# Tuning a nanobody against DNA polymerase III subunit chi

The surface this nanobody covers is a patch of short helices and loops, where exposed hydrophobic side chains lie beside a pair of histidines. It belongs to the chi subunit of DNA polymerase III from Gammaproteobacteria. All structures and binding outcomes here are computational predictions, and none comes from an assay.

Target: MSKKQVDFYLISNRLRDAKYKLASRLANKLSRLDKKALIITDSKEQTEHLSQIMWSFRDSSFLAHERIDQLESQAEIAKRYKQGLNFVVIGDALSVSAEILENNFSVMINLASEVPIYSHHFERVAEIVESDDSEKKAARTRYKHYQGEGFSIETHSLEL

Starting nanobody: QVQLQESGGGLVQSGGSLRLSCAASRNISSFKLIGWYRQAPGNQRELVASILNDGLPYYVDSVKGRFTISRDIAENTVYLQMNSLNPEDTAVYYCKGYLQEGDSLEEYWGKGTQVTVSS

Structure prediction before any mutation:
């Protein structure tokens, strides 16, 4: 199978921080399967917010992750994976370099408003859409982008 | 004014080779990503290959092993070497670049160059 796939997750209920919580749940599931996830945000501010949610992911636990914006060198990510460390990588779309992309991530989880320009480097993309109208409108634009790039697209409705 | 200009298209027989050039009016290292797209008659424009400002290439499955994307920073040019061409490669080929301006990316397209592969 050579066709790339995007999964759109439509959150039907209103919940504070819904997209960050779902992204954390997806990344945690991938981590338990020993699969690498990259989560993309619109800004360093959004990356920090996501990080705070991941550090308090459950009452007695956290989701280990590395912020691209806090690294002295992005090559450090590959070194830590080679050491056998298990963690999620997070950062804003503009901060990602080849050194990040070369880590064989199983899924790119997109929280950004636009499709990252390097999305074709990923065999699997997870798109998260909150219930408000502005988020739905932006998501339709992203959906059209993936269609134009030849991705296979599946849509999933869920309550969080 | 940011400009991308393609050249190197033409008519070639099946099995032949062409090299496309995309000359930029700005330092090509300033583009976060430069890509080649193609559009055959009656079809949508599709990605063929791309190269990040760090040099990391990408190829769609239909061209892997036959096409090579590269860049020459001194000449401000991105190349697409196309080998083992077949009639299904016939299309207008476009160069597209993403230039970072502040916190956003602006996209720029070239005018396109025709590649025709005869059987």
């Amino acid at each position: 199978m050579s066709k790339k796939q995007v999964d759109f997750y439509l959150i039907s209920n209103r919940l504070r921080d819904a997209k960050y919580k779902l992204a954390s749940r997806l990344a945690n599931k991938l981590s338990r399967l020993d699969k690498k996830a990259l989560i993309i945000t619109d800004s360093k501010e959004q990356t920090e917010h996501l990080s705070q949610i991941m550090w308090s992911f459950r009452d007695s636990s956290f989701l280990a992750h590395e912020r691209i914006d806090q690294l002295e060198s992005q090559a450090e990510i590959a070194k830590r994976y080679k050491q056998g460390l298990n963690f999620v990588v997070i950062g804003d779309a503009l901060s990602v370099s080849a050194e990040i992309l070369e880590n064989n991530f199983s899924v790119m989880i997109n929280l950004a408003s636009e499709v990252p320009i390097y999305s074709h480097h990923f065999e699997r993309v997870a798109e998260i859409v909150e219930s408000d109208d502005s988020e739905k409108k932006a998501a339709r634009t992203r959906y059209k982008h993936y269609q134009g790039e030849g991705f296979s697209i599946e849509t999933h409705s869920l309550e969080l | 004014q940011v400009q991308l200009q393609e050249s190197g298209g033409g008519l070639v027989q099946s099995g032949g080779s062409l090299r496309l050039s995309c000359a930029a009016s700005r330092n090509i290292s300033s583009f976060k990503l430069i890509g080649w797209y193609r559009q055959a008659p009656g079809n949508q424009r599709e990605l063929v290959a791309s190269i990040l400002n760090d040099g990391l290439p990408y190829y769609v499955d239909s061209v892997k092993g036959r096409f090579t994307i590269s860049r020459d920073i001194a000449e401000n040019t991105v190349y697409l070497q196309m080998n083992s061409l077949n009639p299904e490669d016939t299309a207008v080929y476009y160069c597209k670049g993403y230039l970072q301006e502040g916190d956003s990316l602006e996209e720029y397209w070239g005018k396109g160059t025709q590649v025709t592969v005869s059987s």

Numbering runs sequentially along each chain, without an antibody scheme. The binder's CDR2 lies against the target's Ala98, His120 and His121, while CDR1 and CDR3 meet at the target's Leu94 and Ile117. Each mutant is built on and compared with the baseline, the best design so far.

## CDR2 and the helical face

Q: Does the L56V mutant gain or lose affinity?

A: It is predicted to lose a great deal. The binder's Leu56 packs against the target's Ala98, Leu101, Glu102 and His121, whereas the valine mutant has no reliable pose. Shorter valine may fail to span this patch.

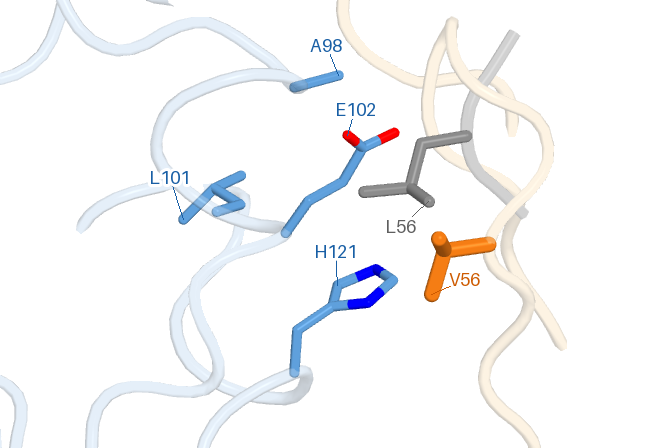
L56V beside the target's Ala98, Leu101, Glu102 and His121, with the old side chain gray, the new one orange and target residues blue. The close-ups each come from a single predicted structure, whose polar contacts are dashed; only those that persist from model to model count as bonds in the text.

Q: How does D54L/L56Y affect the bound state?

A: The modelled complex is greatly destabilised, with no trustworthy placement. Leucine cannot reproduce the hydrogen bond from the binder's Asp54 to the target's Ala98 backbone, and tyrosine may crowd Leu56's site. Either could be responsible.

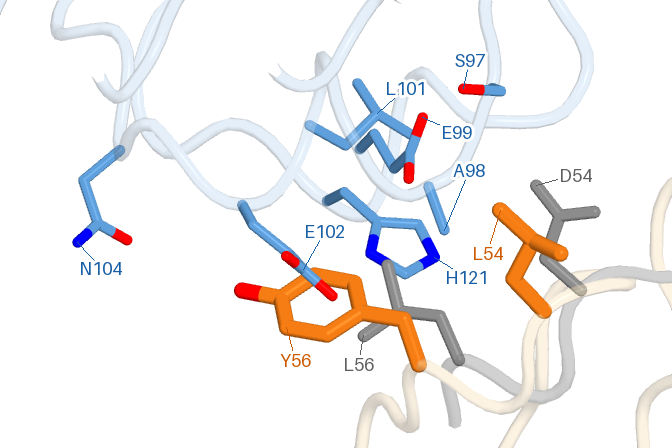
D54L/L56Y near the target's Ala98, Leu101, Glu102 and His121.

Q: What happens to binding with S50R?

A: Predicted binding deteriorates sharply, and no convincing pose emerges. The binder's small Ser50 hydrogen-bonds to the target's His120, in a space that may be too tight for arginine.

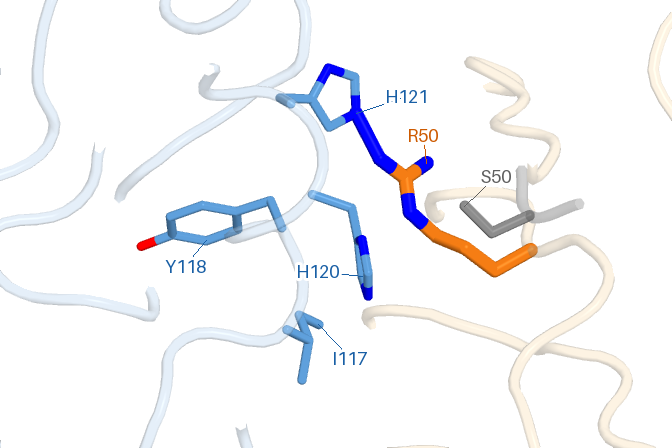
S50R near the target's Ile117, His120 and His121.

Q: Does affinity rise or fall with D54S/Y58M?

A: Computed affinity falls steeply, leaving the pose uncertain. Both Asp54 and Tyr58 leave the binder, the latter having hydrogen-bonded to the target's Lys4 and packed against Lys4, His120 and His121. Methionine offers neither ring nor hydroxyl, but the two effects cannot be separated.

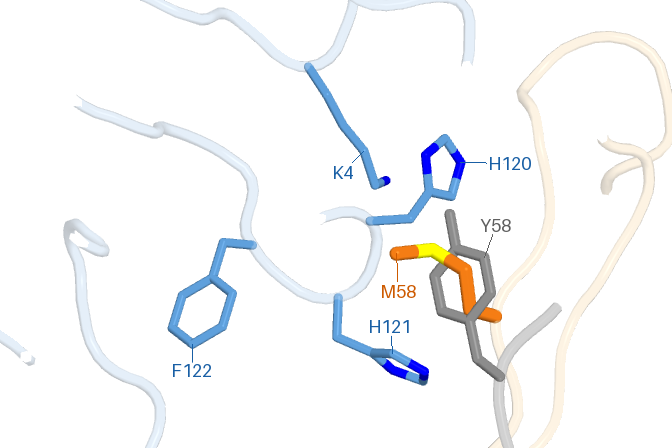
Y58M beside the target's Lys4, His120 and His121.

## From Ile117 to the Ala98 edge

Q: What is the impact of K32M on the complex?

A: It is predicted to be less stable. In CDR1, Lys32 hydrogen-bonds to the target's Leu94 and Val96 backbone and rests on Ile117. Methionine, lacking a side-chain donor, only grazes Leu94 and Ile117. The binder's Tyr58 also loses its bond to the target's Lys4.

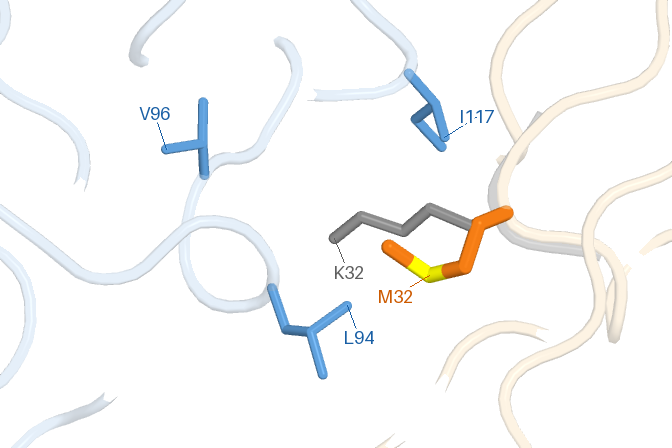
K32M beside the target's Leu94, Val96 and Ile117.

Q: How does binding respond to D54T?

A: It is expected to weaken severely, and the binder finds no dependable position. Short, branched threonine may be unable to replace aspartate's bond to the target's Ala98 backbone.

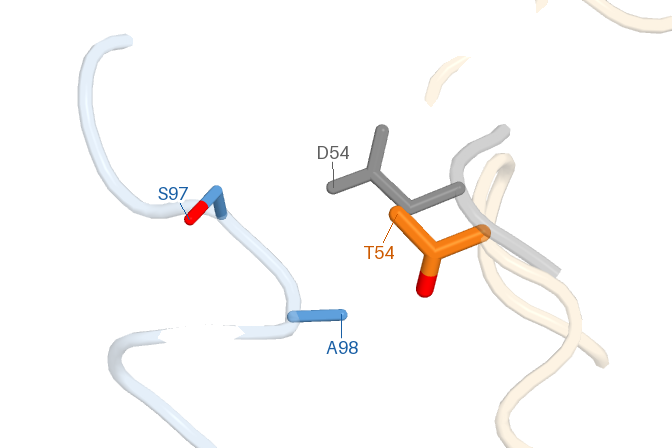
D54T next to the target's Ser97 and Ala98.

Q: Is affinity gained or lost with L33R?

A: A large loss is predicted. Arginine keeps this CDR1 position's packing on the target's Ile117 and adds a salt bridge to Glu149, which the binder's Tyr37 and Lys96 also engage. However, the binder's Lys32 and Tyr58 lose their hydrogen bonds, suggesting a costly shift in pose.

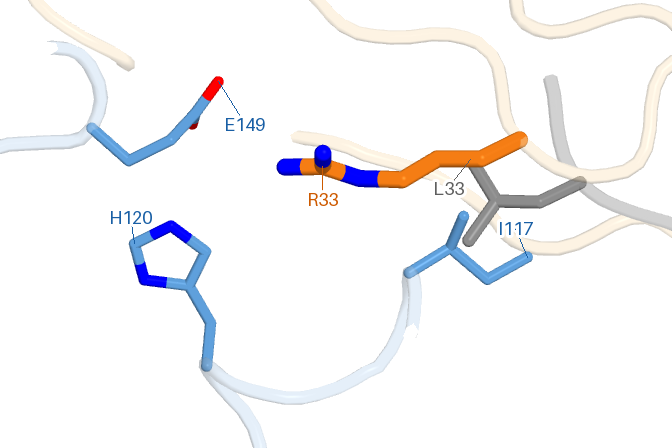
L33R with the target's Ile117, His120 and Glu149.

Q: What does L105W do to the bound state?

A: The model destabilises it. Like leucine, tryptophan in CDR3 packs on the target's Leu94 and Ile117, but the binder's Lys32 loses its bond to the Leu94 backbone. The large double ring may nudge CDR1 aside.

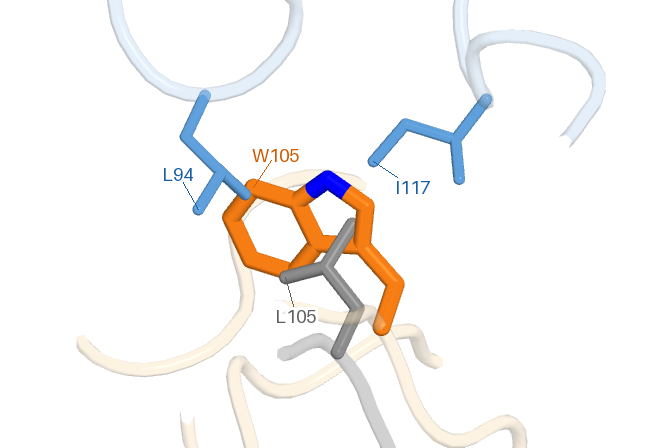
L105W against the target's Leu94 and Ile117.

Q: What becomes of binding with D54E?

A: Predicted binding improves, and this mutant becomes the baseline. Glutamate gives up the bond to the target's Ala98 backbone but packs on both Ser97 and Ala98, while the binder's Lys32 gains packing on the target's Leu94. Keeping the charge while extending the reach seems to suit this edge.

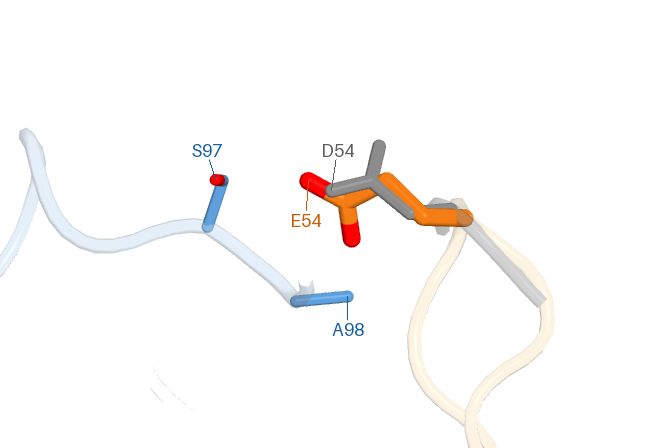
D54E next to the target's Ser97 and Ala98.

## The histidine pair and CDR1

Q: Does Y58N raise or lower affinity?

A: It lowers predicted affinity substantially. Asparagine retains the bond to the target's Lys4, packs on both histidines and adds a bond to the His120 backbone. Yet the binder's Ser50 and Lys32 lose their bonds to the target's His120 and Val96, despite new contacts at Glu149. A broad ring may seat the binder better.

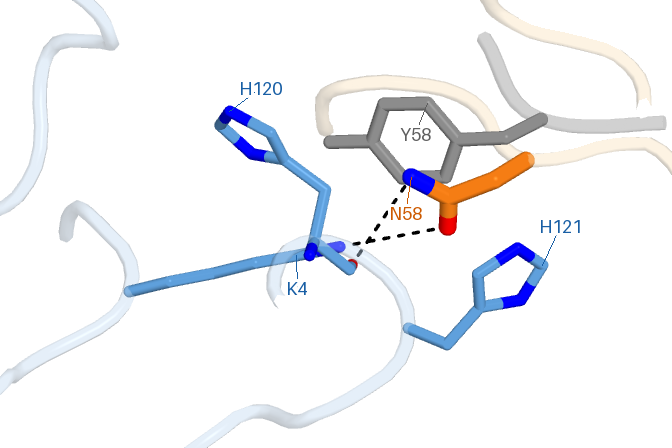
Y58N beside the target's Lys4, His120 and His121.

Q: How does the complex fare with L33F/Y98I?

A: It is much less stable in the model. Both new side chains still pack on the target's Ile117, and contacts appear at Glu149 and Gln147, but the binder's Lys32 lets go of the target's Leu94, Val96 and Ile117. Neither substitution can be singled out.

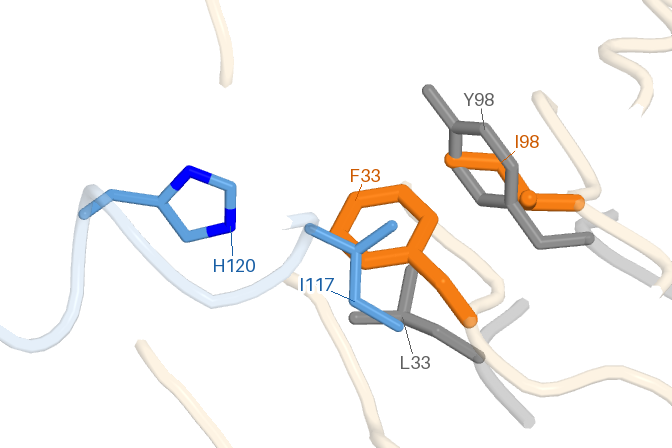
L33F/Y98I around the target's Ile117 and His120.

Q: What happens to binding when the binder carries P57L?

A: It is predicted to deteriorate. Proline and leucine alike only brush the target's His121. The binder's Tyr37 picks up the target's Glu149, but Lys32 again loses its grip. Proline may help indirectly by holding CDR2 in shape.

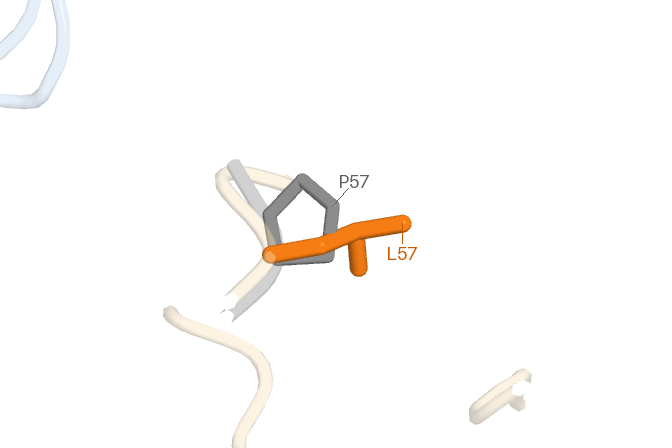
P57L, with no target residue close enough to draw.

Q: Does the K32R mutant gain or lose affinity?

A: It gains predicted affinity, and Arg32 joins Glu54 in the baseline. Arginine keeps the bond to the target's Val96 backbone but sheds lysine's packing on Leu94 and Ile117. Elsewhere, the binder's Glu54 and Tyr37 gain bonds to the target's Ala98 backbone and Glu149. A long, charged donor apparently suits this position.

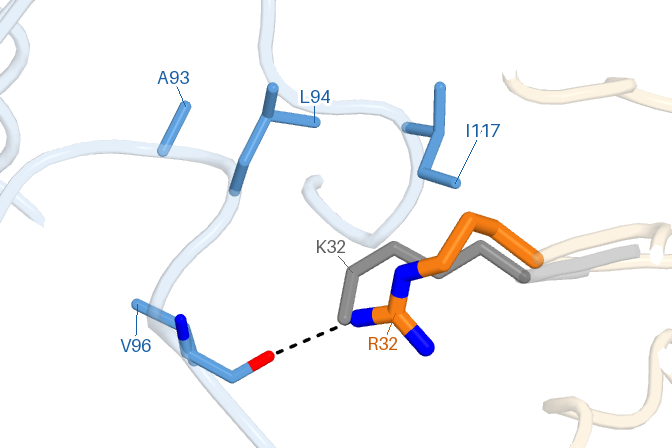
K32R near the target's Leu94, Val96 and Ile117.

Q: How does Y58R change the bound state?

A: The computed complex is heavily destabilised, with no credible pose. In this baseline, tyrosine packs on the target's His120 and His121. Arginine removes that ring and may put positive charge uncomfortably near the target's Lys4.

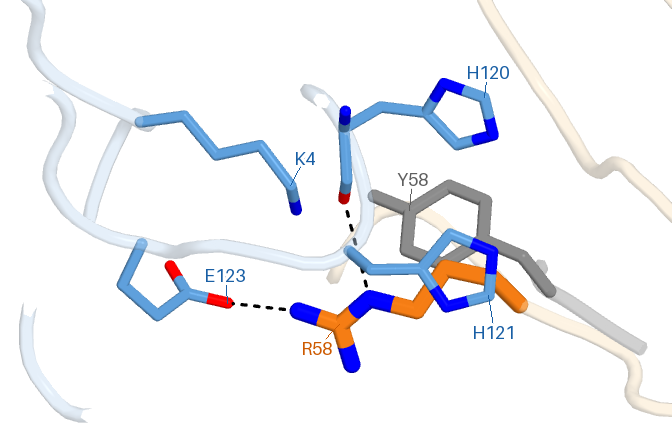
Y58R near the target's Lys4, His120, His121 and Glu123.

Q: Where does L33N leave binding?

A: Far weaker, by prediction. Asparagine still touches the target's Ile117, but the binder's Leu52, Glu54 and Tyr58 lose packing on the target's Ala98, Ser97 and His121, respectively. Leucine's size and greasy surface may help align the whole interface.

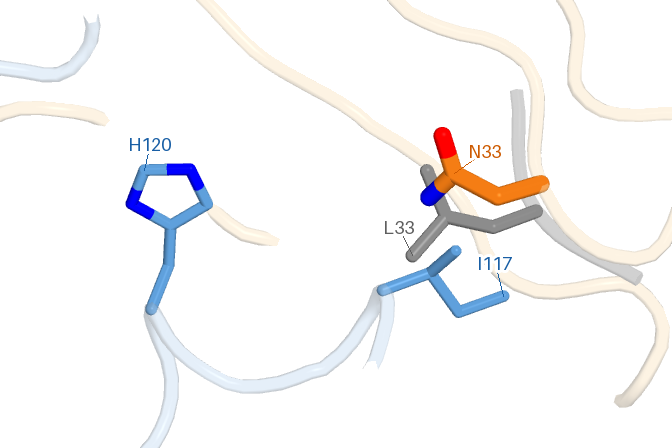
L33N beside the target's Ile117 and His120.

## CDR3 and the flanks of the interface

Q: Does affinity go up or down with E106S?

A: Neither: predicted affinity is about level, and the baseline stays. This CDR3 position makes no lasting target contact as glutamate or serine, although the binder's Arg32 gains packing on the target's Ile117.

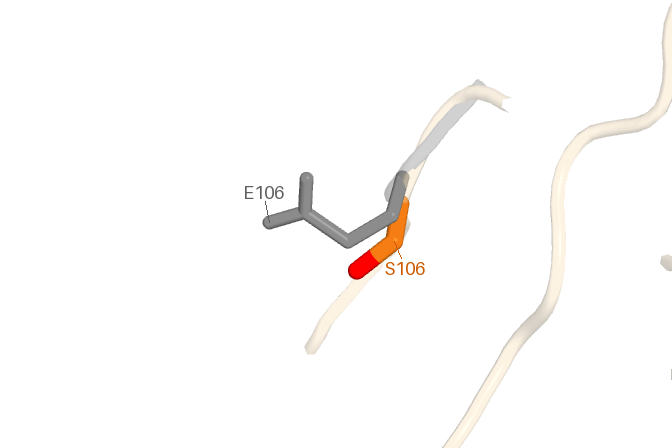
E106S, with no target residue near enough to show.

Q: What is the effect of R32L/Y58F on the complex?

A: Modelled stability drops sharply, and the pose is unresolved. Leucine cannot supply arginine's bond to the target's Val96 backbone, while phenylalanine keeps a ring for the histidines but lacks the hydroxyl. The K32M result casts suspicion on position 32, without settling it.

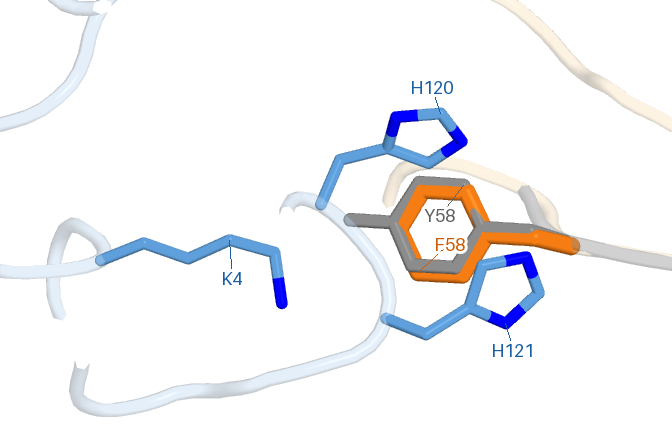
Y58F beside the target's Lys4, His120 and His121.

Q: How does binding change with Y58W/L105F?

A: It is predicted to improve, and both substitutions enter the baseline. Tryptophan keeps the packing on the target's histidines and adds a bond to the His120 backbone. Phenylalanine, like leucine, covers the target's Leu94 and Ile117, and the binder's Arg32 now packs on Ile117 too. The credit cannot be divided.

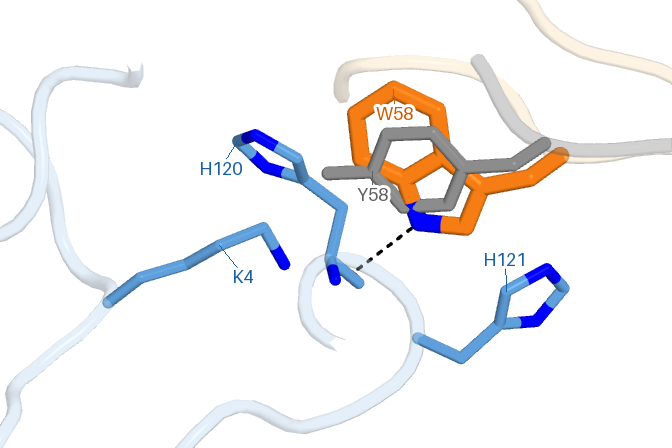
Y58W beside the target's Lys4, His120 and His121.

## The whole interface

The best design overall carries K32R/D54E/Y58W/L105F. It is predicted to bind far better than the starting nanobody, with a confidently modelled interface.

Final nanobody: QVQLQESGGGLVQSGGSLRLSCAASRNISSFRLIGWYRQAPGNQRELVASILNEGLPWYVDSVKGRFTISRDIAENTVYLQMNSLNPEDTAVYYCKGYLQEGDSFEEYWGKGTQVTVSS

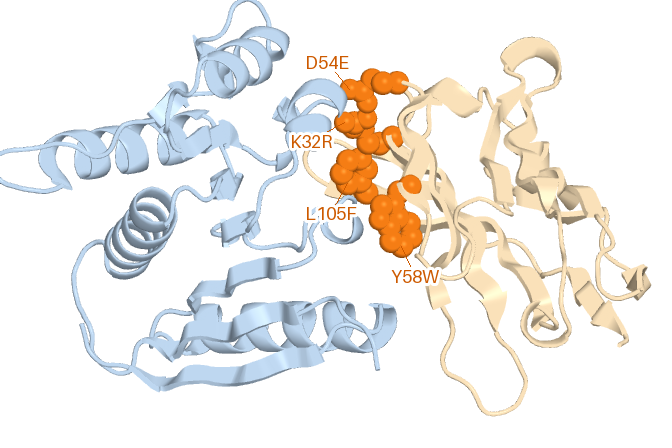
The final complex, with the target pale blue, the binder pale orange and side chains that differ from the start as orange spheres.

For this target, the predictions favor a long, positively charged donor at binder position 32, ideally arginine, bonding to the target's Val96 backbone. Around the target's Ile117, they favor the binder's Leu33 and Tyr98, with leucine or phenylalanine at 105 rather than tryptophan. Phenylalanine there appears only together with Trp58.

In CDR2, they favor glutamate at 54 against the target's Ser97 and Ala98, leucine at 56 across the helical patch, and tyrosine or tryptophan at 58 on His120 and His121. The binder's Ser50 and Pro57 are best retained, while position 106 tolerates serine.

The predictions argue against greasy residues at 32, polar ones at 33, arginine at 50, threonine at 54, valine at 56 and non-aromatic residues at 58. They also discourage chasing contacts with the target's Glu149 when these cost the backbone bonds made by binder position 32.